The target was an AbfB domain-containing protein from Actinomycetes.

Target sequence: MAAEIDSSHIIDEASEHPLISVSQDAMWQLVPGLASSAGVSFRSVNHPDRYLRHTNYVLTPAANDGSSTFAADATFHRVAGLADPTWTSFRSHNFPDRHIRHADYVLRIDPISTASPAVDRQDATFRTGY

Starting nanobody (VHH) binder, numbered sequentially along the chain: QVKLEESGGGLVQAGGSLRLSCAASERISGNYADAWFRQAPGAEREFVAVILGKDGKTYYADSVKGRFTISRDNAKVTVYLQMNNLKREDTAVYFCAVMTMSKESRGYYIENYWGQGTQVTVSS

All structures and effects on binding described here were computed, and none was tested by experiment.

## Design 1: position 54

In the binder's CDR2, lysine 54, which only grazed target Tyr105, was mutated to arginine. Predicted binding was essentially unchanged, and the starting nanobody remained the parent sequence for the next design. Arg54 rested against Tyr105 in a shifted pose, but the closer contact brought no evident benefit.

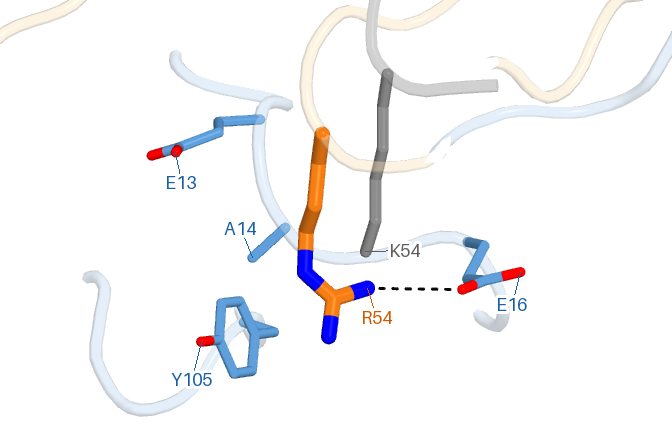
Lysine 54 (gray) to arginine (orange), with target Glu13, Glu16 and Tyr105 in blue. These views use one predicted model apiece and draw its polar contacts as dashes; the text goes by what most predictions agree on, which may be fewer bonds.

## Design 2: positions 101, 106 and 107

Three CDR3 mutations were combined: methionine 101 to histidine, arginine 106 to lysine and glycine 107 to histidine. Arg106 had lain against target Trp87 and formed a salt bridge with Asp84. Met101 had brushed target His102, and Gly107 had lightly touched target Trp87, Gln122 and Thr125.

The design was far less likely to bind, by the model, and was dropped. It could not be placed reliably on the target, so no contacts were available to explain the loss.

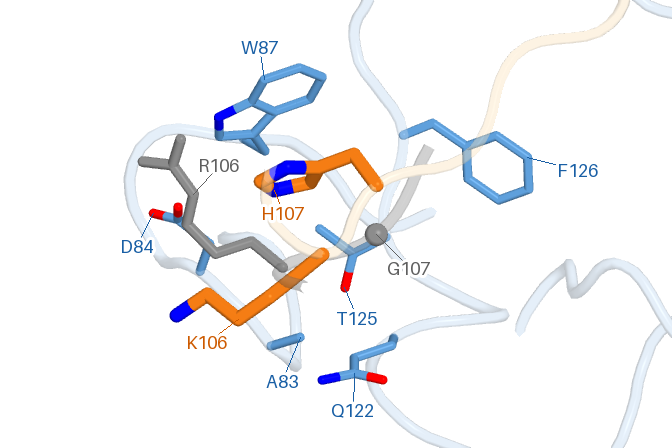
Arginine 106 to lysine and glycine 107 to histidine, with target Asp84, Trp87, Gln122 and Thr125.

## Design 3: positions 59, 107 and 109

The mutations were tyrosine 59 to tryptophan, glycine 107 to tyrosine and tyrosine 109 to leucine. Tyr59 had contacted target Gln24, Tyr109 had leaned on target Trp87 and Arg127, and Gly107 had made only its light contacts.

Predicted affinity fell sharply, and the parent sequence was kept. Again no dependable pose emerged. Replacement of Gly107, shared with design 2, was a possible cause.

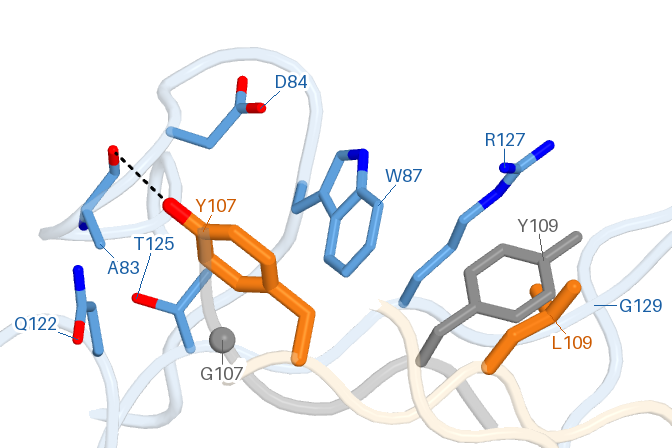
Glycine 107 to tyrosine and tyrosine 109 to leucine, with target Trp87, Gln122, Thr125 and Arg127.

## Design 4: position 108

Binder tyrosine 108 was mutated to phenylalanine. Its side chain had touched target Phe126 and hydrogen bonded to His102, while its backbone paired with target Thr125 and Arg127.

Predicted binding stayed level, and the parent sequence stood. Phe108 kept the ring contacts and backbone pairing and also met target Asp123, suggesting that the hydroxyl was dispensable.

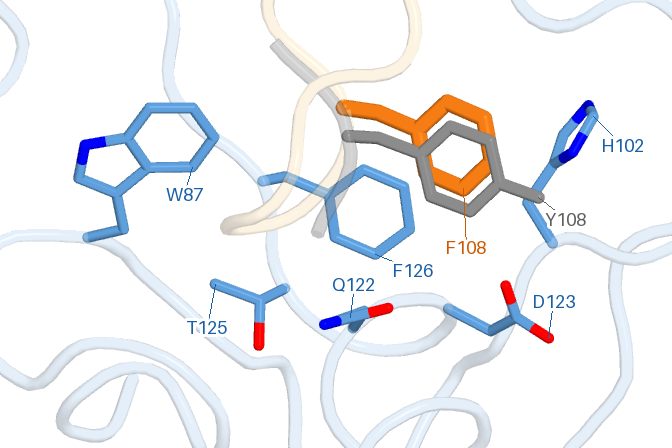
Tyrosine 108 to phenylalanine, with target His102, Asp123, Thr125 and Phe126.

## Design 5: position 110

In CDR3, isoleucine 110 was mutated to tyrosine. Ile110 had sat against target Thr128 and made backbone hydrogen bonds with Arg127 and Gly129.

This design was predicted to bind more tightly and became the parent sequence. In a shifted pose, Tyr110 kept those contacts, reached target Leu19 and Phe126, and hydrogen bonded to target His102 in place of binder Tyr108. The larger ring probably covered surface that isoleucine could not reach.

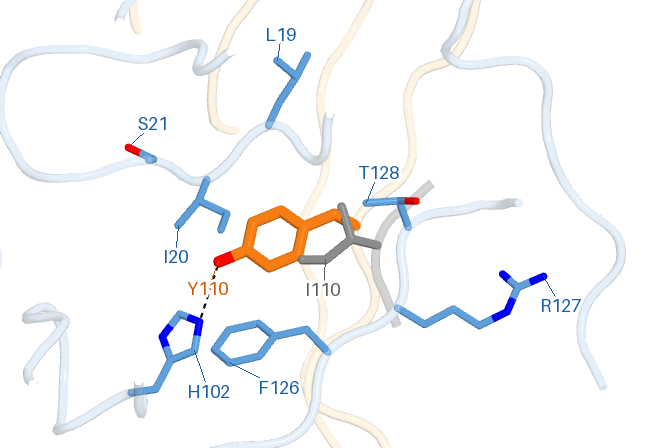
Isoleucine 110 to tyrosine, with target Leu19, His102, Phe126 and Thr128.

## Design 6: position 111

Binder glutamate 111, which had no consistent target contact in the new parent sequence, was mutated to valine. Predicted binding was greatly reduced, so glutamate stayed. No reliable complex was obtained, and the earlier contacts did not explain the loss. An effect on CDR3 shape or charge was one possibility.

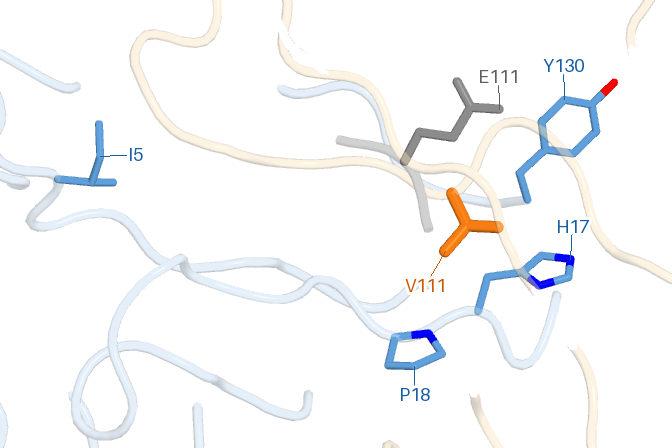
Glutamate 111 to valine, with target Ile5, His17, Pro18 and Tyr130.

## Design 7: positions 52, 106 and 110

This design combined leucine 52 to proline, arginine 106 to lysine and tyrosine 110 to glutamine. Leu52 had touched target Ala26, Arg106 had paired with target Asp84, and the Tyr110 side chain had engaged target Leu19, His102 and Phe126.

It was predicted to bind more weakly and was set aside. The pose moved, and Pro52 only skimmed target Val22, although Lys106 preserved the salt bridge. Gln110 found target Ile10 and Ile11 but lost His102, Phe126 and the backbone bond to Gly129. Those losses may have contributed, though no mutation was isolated.

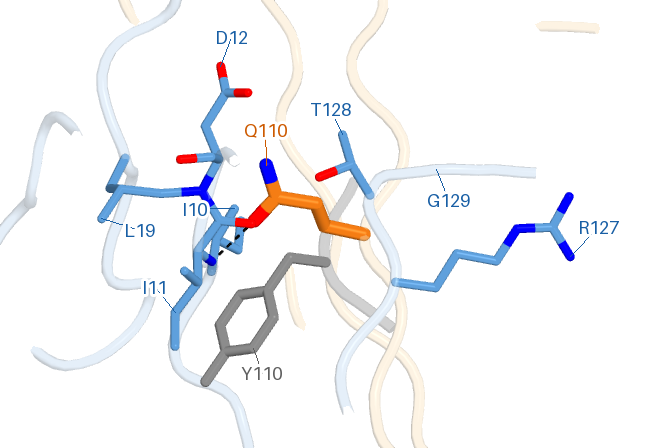
Tyrosine 110 to glutamine, with target Ile10, Ile11, Arg127 and Thr128.

## Design 8: positions 50, 59 and 104

The mutations were valine 50 to threonine, tyrosine 59 to lysine and glutamate 104 to aspartate. Val50 had contacted target Met27, and Glu104 had grazed target Trp87. Tyr59 had touched target Asn46 and hydrogen bonded to the Gln24 backbone.

Predicted affinity held about steady, leaving the parent sequence in place. In the altered pose, Thr50 met target Val22, while Lys59 and Asp104 made only glancing contacts. Binder Glu111 gained a salt bridge to target Arg127 as binder Arg106 lost its own to Asp84, so gains and losses may have cancelled.

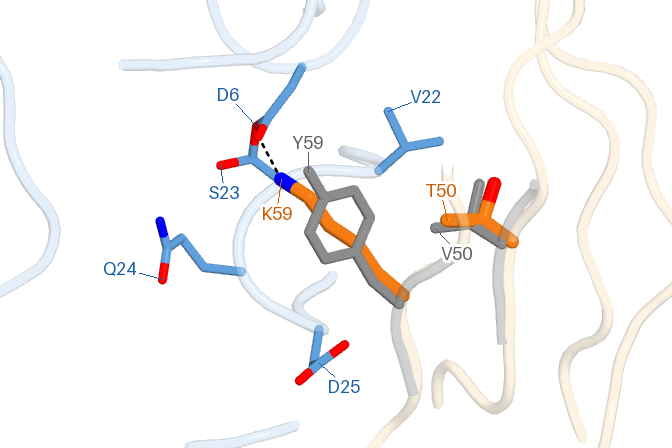
Tyrosine 59 to lysine and valine 50 to threonine, with the old binder laid onto the new pose beside target Val22 through Asp25.

## Design 9: position 54

Binder lysine 54, still in faint contact with target Tyr105, was mutated to tyrosine. The design was about as likely to bind, by the model, and was not adopted. The pose shifted, bringing binder Arg106 near the like charge of target Arg127. Tyr54 merely brushed target Glu16, consistent with a peripheral position.

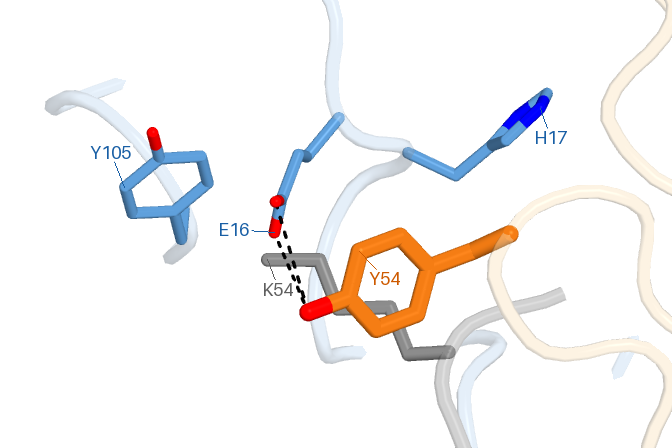
Lysine 54 to tyrosine, with target Glu16, His17 and Tyr105.

## Design 10: position 59

In CDR2, tyrosine 59 was mutated to aspartate. It had rested on target Asn46 and hydrogen bonded to the backbone of Gln24.

Predicted affinity rose, and this became the parent sequence. Asp59 lay against Gln24 and hydrogen bonded to Asn46, while a shift in pose loosened binder Leu52 from target Ala26. A short hydrogen bond acceptor seemed to suit this polar patch better than a bulky ring.

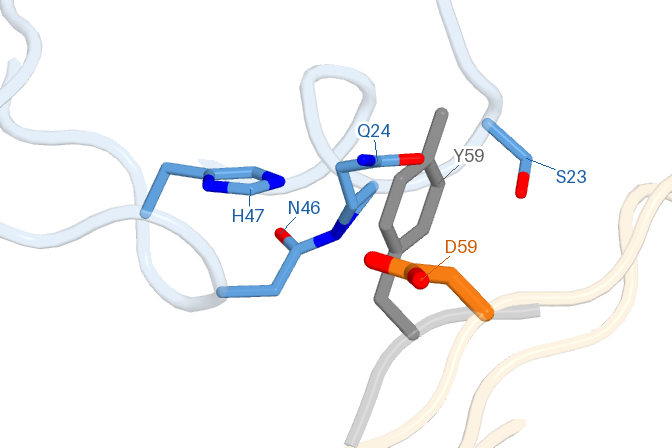
Tyrosine 59 to aspartate, with target Ser23, Gln24, Asn46 and His47.

## Design 11: positions 52, 107 and 108

Leucine 52 to tyrosine was combined with glycine 107 to arginine and tyrosine 108 to asparagine. Leu52 had skimmed target Ala26, and Gly107 target Trp87, Gln122 and Thr125. The Tyr108 ring had contacted target His102, Asp123 and Phe126.

The design was predicted to bind far more weakly and was discarded. No trustworthy pose was found. Crowding at 107 and loss of the ring at 108 were both plausible causes.

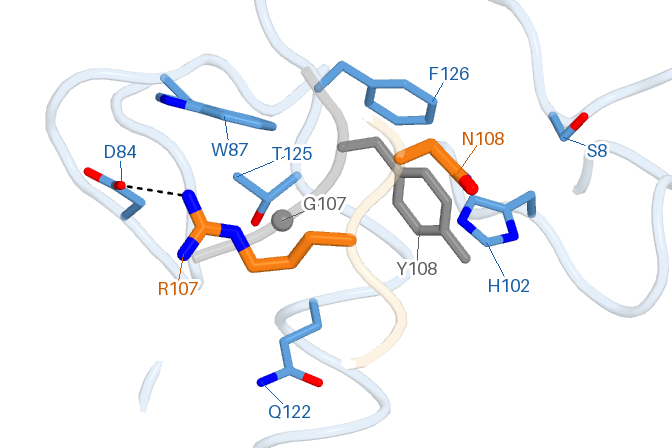
Tyrosine 108 to asparagine and glycine 107 to arginine, with target Trp87, His102, Gln122 and Phe126.

## Design 12: position 110

Binder tyrosine 110 was mutated to arginine. In this parent sequence it had touched target Ile10 and Phe126, hydrogen bonded to His102, and paired with the backbone of Arg127 and Gly129.

Predicted binding was reduced, so tyrosine was retained. Arg110 traded all those contacts for a hydrogen bond to the backbone of target Pro18. The changed pose also broke the binder's Arg106 salt bridge and put its Asp59 near target Asp25. A flexible, charged side chain apparently could not anchor the loop as the ring had.

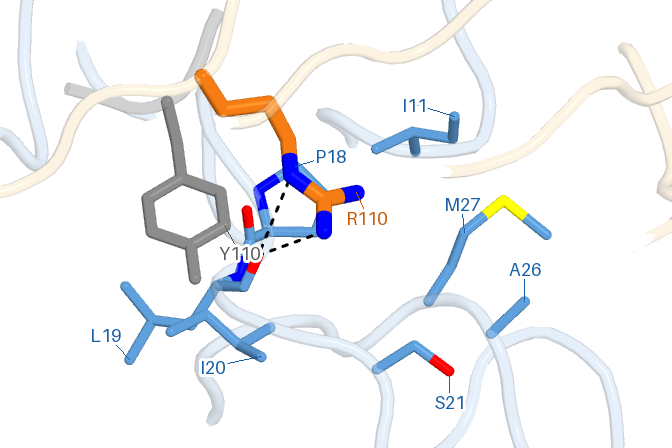
Tyrosine 110 to arginine, with target Ile11, Pro18 and Leu19.

## Design 13: position 107

Binder glycine 107, in light contact with target Trp87, Gln122 and Thr125, was mutated to tyrosine. Predicted affinity fell steeply, and the parent sequence was kept. This mutation alone was enough to leave the binder without a reliable pose. The site probably lacked room for a large side chain, or needed a backbone conformation that favors glycine.

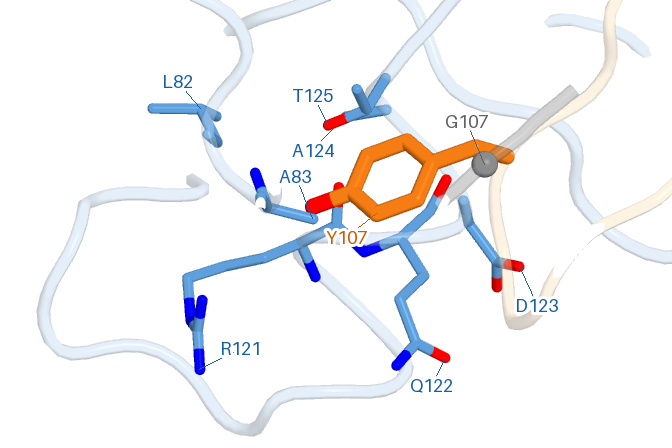
Glycine 107 to tyrosine, laid onto the earlier design's pose beside target Ala83, Gln122 and Thr125.

## Design 14: positions 105, 107 and 112

The CDR3 mutations were serine 105 to arginine, glycine 107 to leucine and asparagine 112 to phenylalanine. Ser105 had made a backbone hydrogen bond to target Gln122, which Gly107 also grazed, and Asn112 had brushed target Ile10.

By the model, the design was much less likely to bind, and it was dropped. No convincing complex emerged. The result fitted a need for glycine at 107, although the other mutations could have contributed.

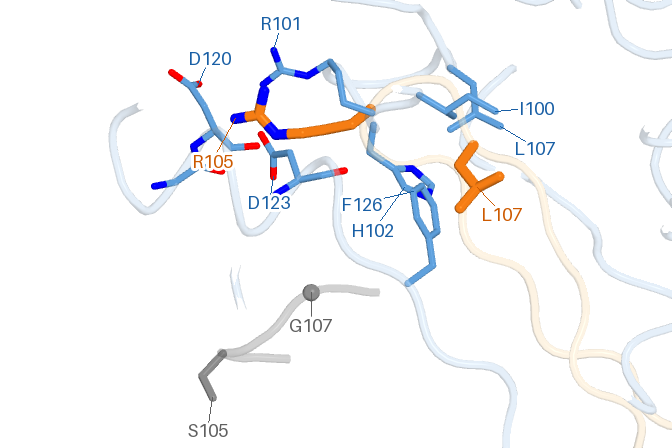
Glycine 107 to leucine and serine 105 to arginine, laid onto the earlier design's pose beside target His102, Asp120, Asp123 and Phe126.

## Design 15: positions 100, 108 and 110

This design carried threonine 100 to arginine, tyrosine 108 to phenylalanine and tyrosine 110 to leucine. Thr100 had made no lasting target contact, whereas both tyrosines had engaged target His102 and Phe126.

Predicted affinity fell, and the parent sequence stood. In a shifted pose, Arg100 still lacked a steady partner and Phe108 reproduced the tyrosine's contacts. Leu110 kept the backbone pairing but lost His102 and Phe126. That was the likeliest cause, since Phe108 alone had been neutral earlier.

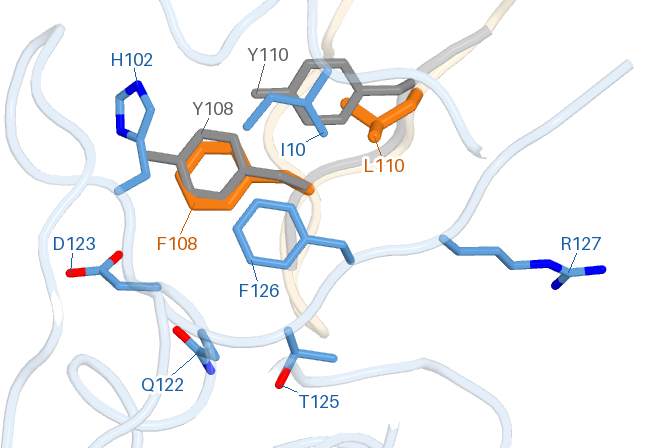
Tyrosine 110 to leucine and tyrosine 108 to phenylalanine, with target Ile10, His102 and Phe126.

## Design 16: position 109

Binder tyrosine 109, which had lain against target Trp87, Arg127 and Gly129, was mutated to tryptophan. Predicted binding was about the same, and the mutation was not carried forward. With the pose adjusted, Trp109 contacted Trp87 and Arg127 but not Gly129, so extra aromatic surface appeared to offer little.

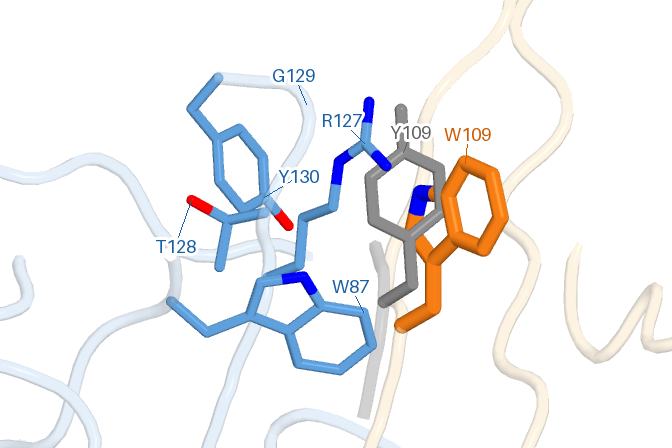
Tyrosine 109 to tryptophan, with target Trp87, Arg127 and Gly129.

## Design 17: positions 33, 54 and 109

The mutations were alanine 33 to isoleucine, lysine 54 to arginine and tyrosine 109 to asparagine. Ala33, in CDR1, had lacked a steady contact, Lys54 had touched target Glu16, and Tyr109 had met target Trp87, Arg127 and Gly129.

Predicted binding improved, and all three were kept. In a shifted pose, Ile33 reached target Ala26, while Arg54 had no regular partner. Asn109 stayed against Trp87 and Arg127 and hydrogen bonded to the latter, which also gained a salt bridge from binder Glu111. Either the added nonpolar contact or these polar bonds could have helped, but their effects were not separated.

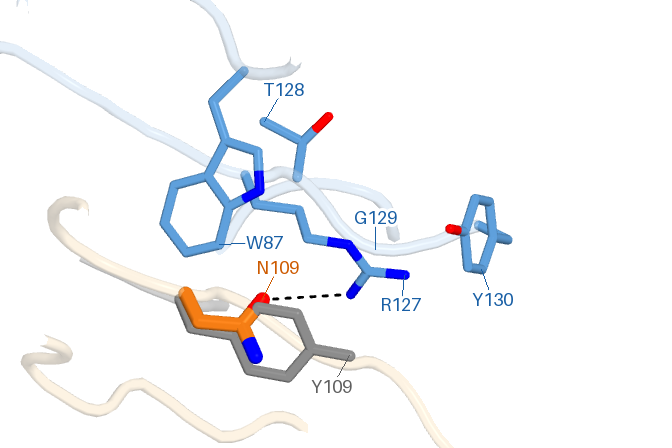
Tyrosine 109 to asparagine, with target Trp87, Arg127 and Gly129.

## Final design

Design 17 was the best overall. It carried alanine 33 to isoleucine, lysine 54 to arginine, tyrosine 59 to aspartate, tyrosine 109 to asparagine and isoleucine 110 to tyrosine. It was predicted to bind far more tightly than the starting nanobody, with moderate confidence in the modeled interface.

Final sequence: QVKLEESGGGLVQAGGSLRLSCAASERISGNYIDAWFRQAPGAEREFVAVILGRDGKTDYADSVKGRFTISRDNAKVTVYLQMNNLKREDTAVYFCAVMTMSKESRGYNYENYWGQGTQVTVSS

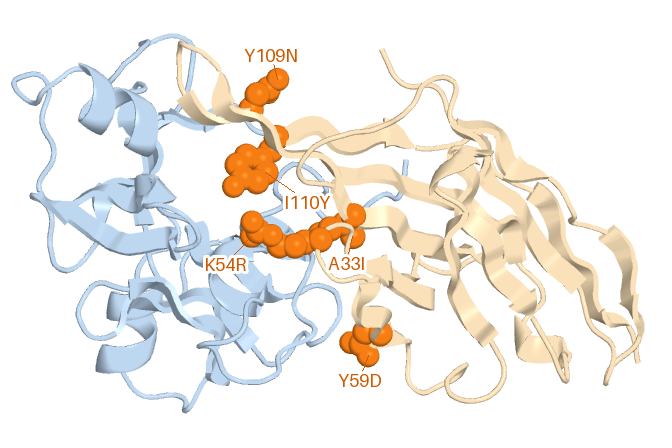
The final complex, with the target in pale blue, the binder in pale orange and the side chains that differ from the start as orange spheres.

## What the predictions favored

The predictions favored a CDR3 that paired its backbone, at positions 108 and 110, with target Thr125, Arg127 and Gly129. Tyrosine was the preferred residue at 110, offering a ring for target Phe126 and a hydroxyl for His102. Either tyrosine or phenylalanine served at 108, and 109 accepted tyrosine, tryptophan or, alongside other mutations, asparagine. Salt bridges flanked this stretch in the final model, from binder Lys103, Arg106 and Glu111 to target Asp123, Asp84 and Arg127, respectively.

Outside CDR3, aspartate was favored at binder position 59, where it ended up hydrogen bonded to target Asn46 and His47. Nonpolar binder residues, including Ile33, Phe37, Phe47, Val50 and Leu52, covered the patch formed by target Ala26, Met27 and Val45, though none was tested alone. Position 54 made little difference.

The changes to avoid, by the model, were bulky replacements for Gly107, valine in place of Glu111, and nonaromatic replacements for Tyr110. Gly107 and Glu111 had little or no target contact when they were mutated, so sparse contacts did not mean that a position was free to change.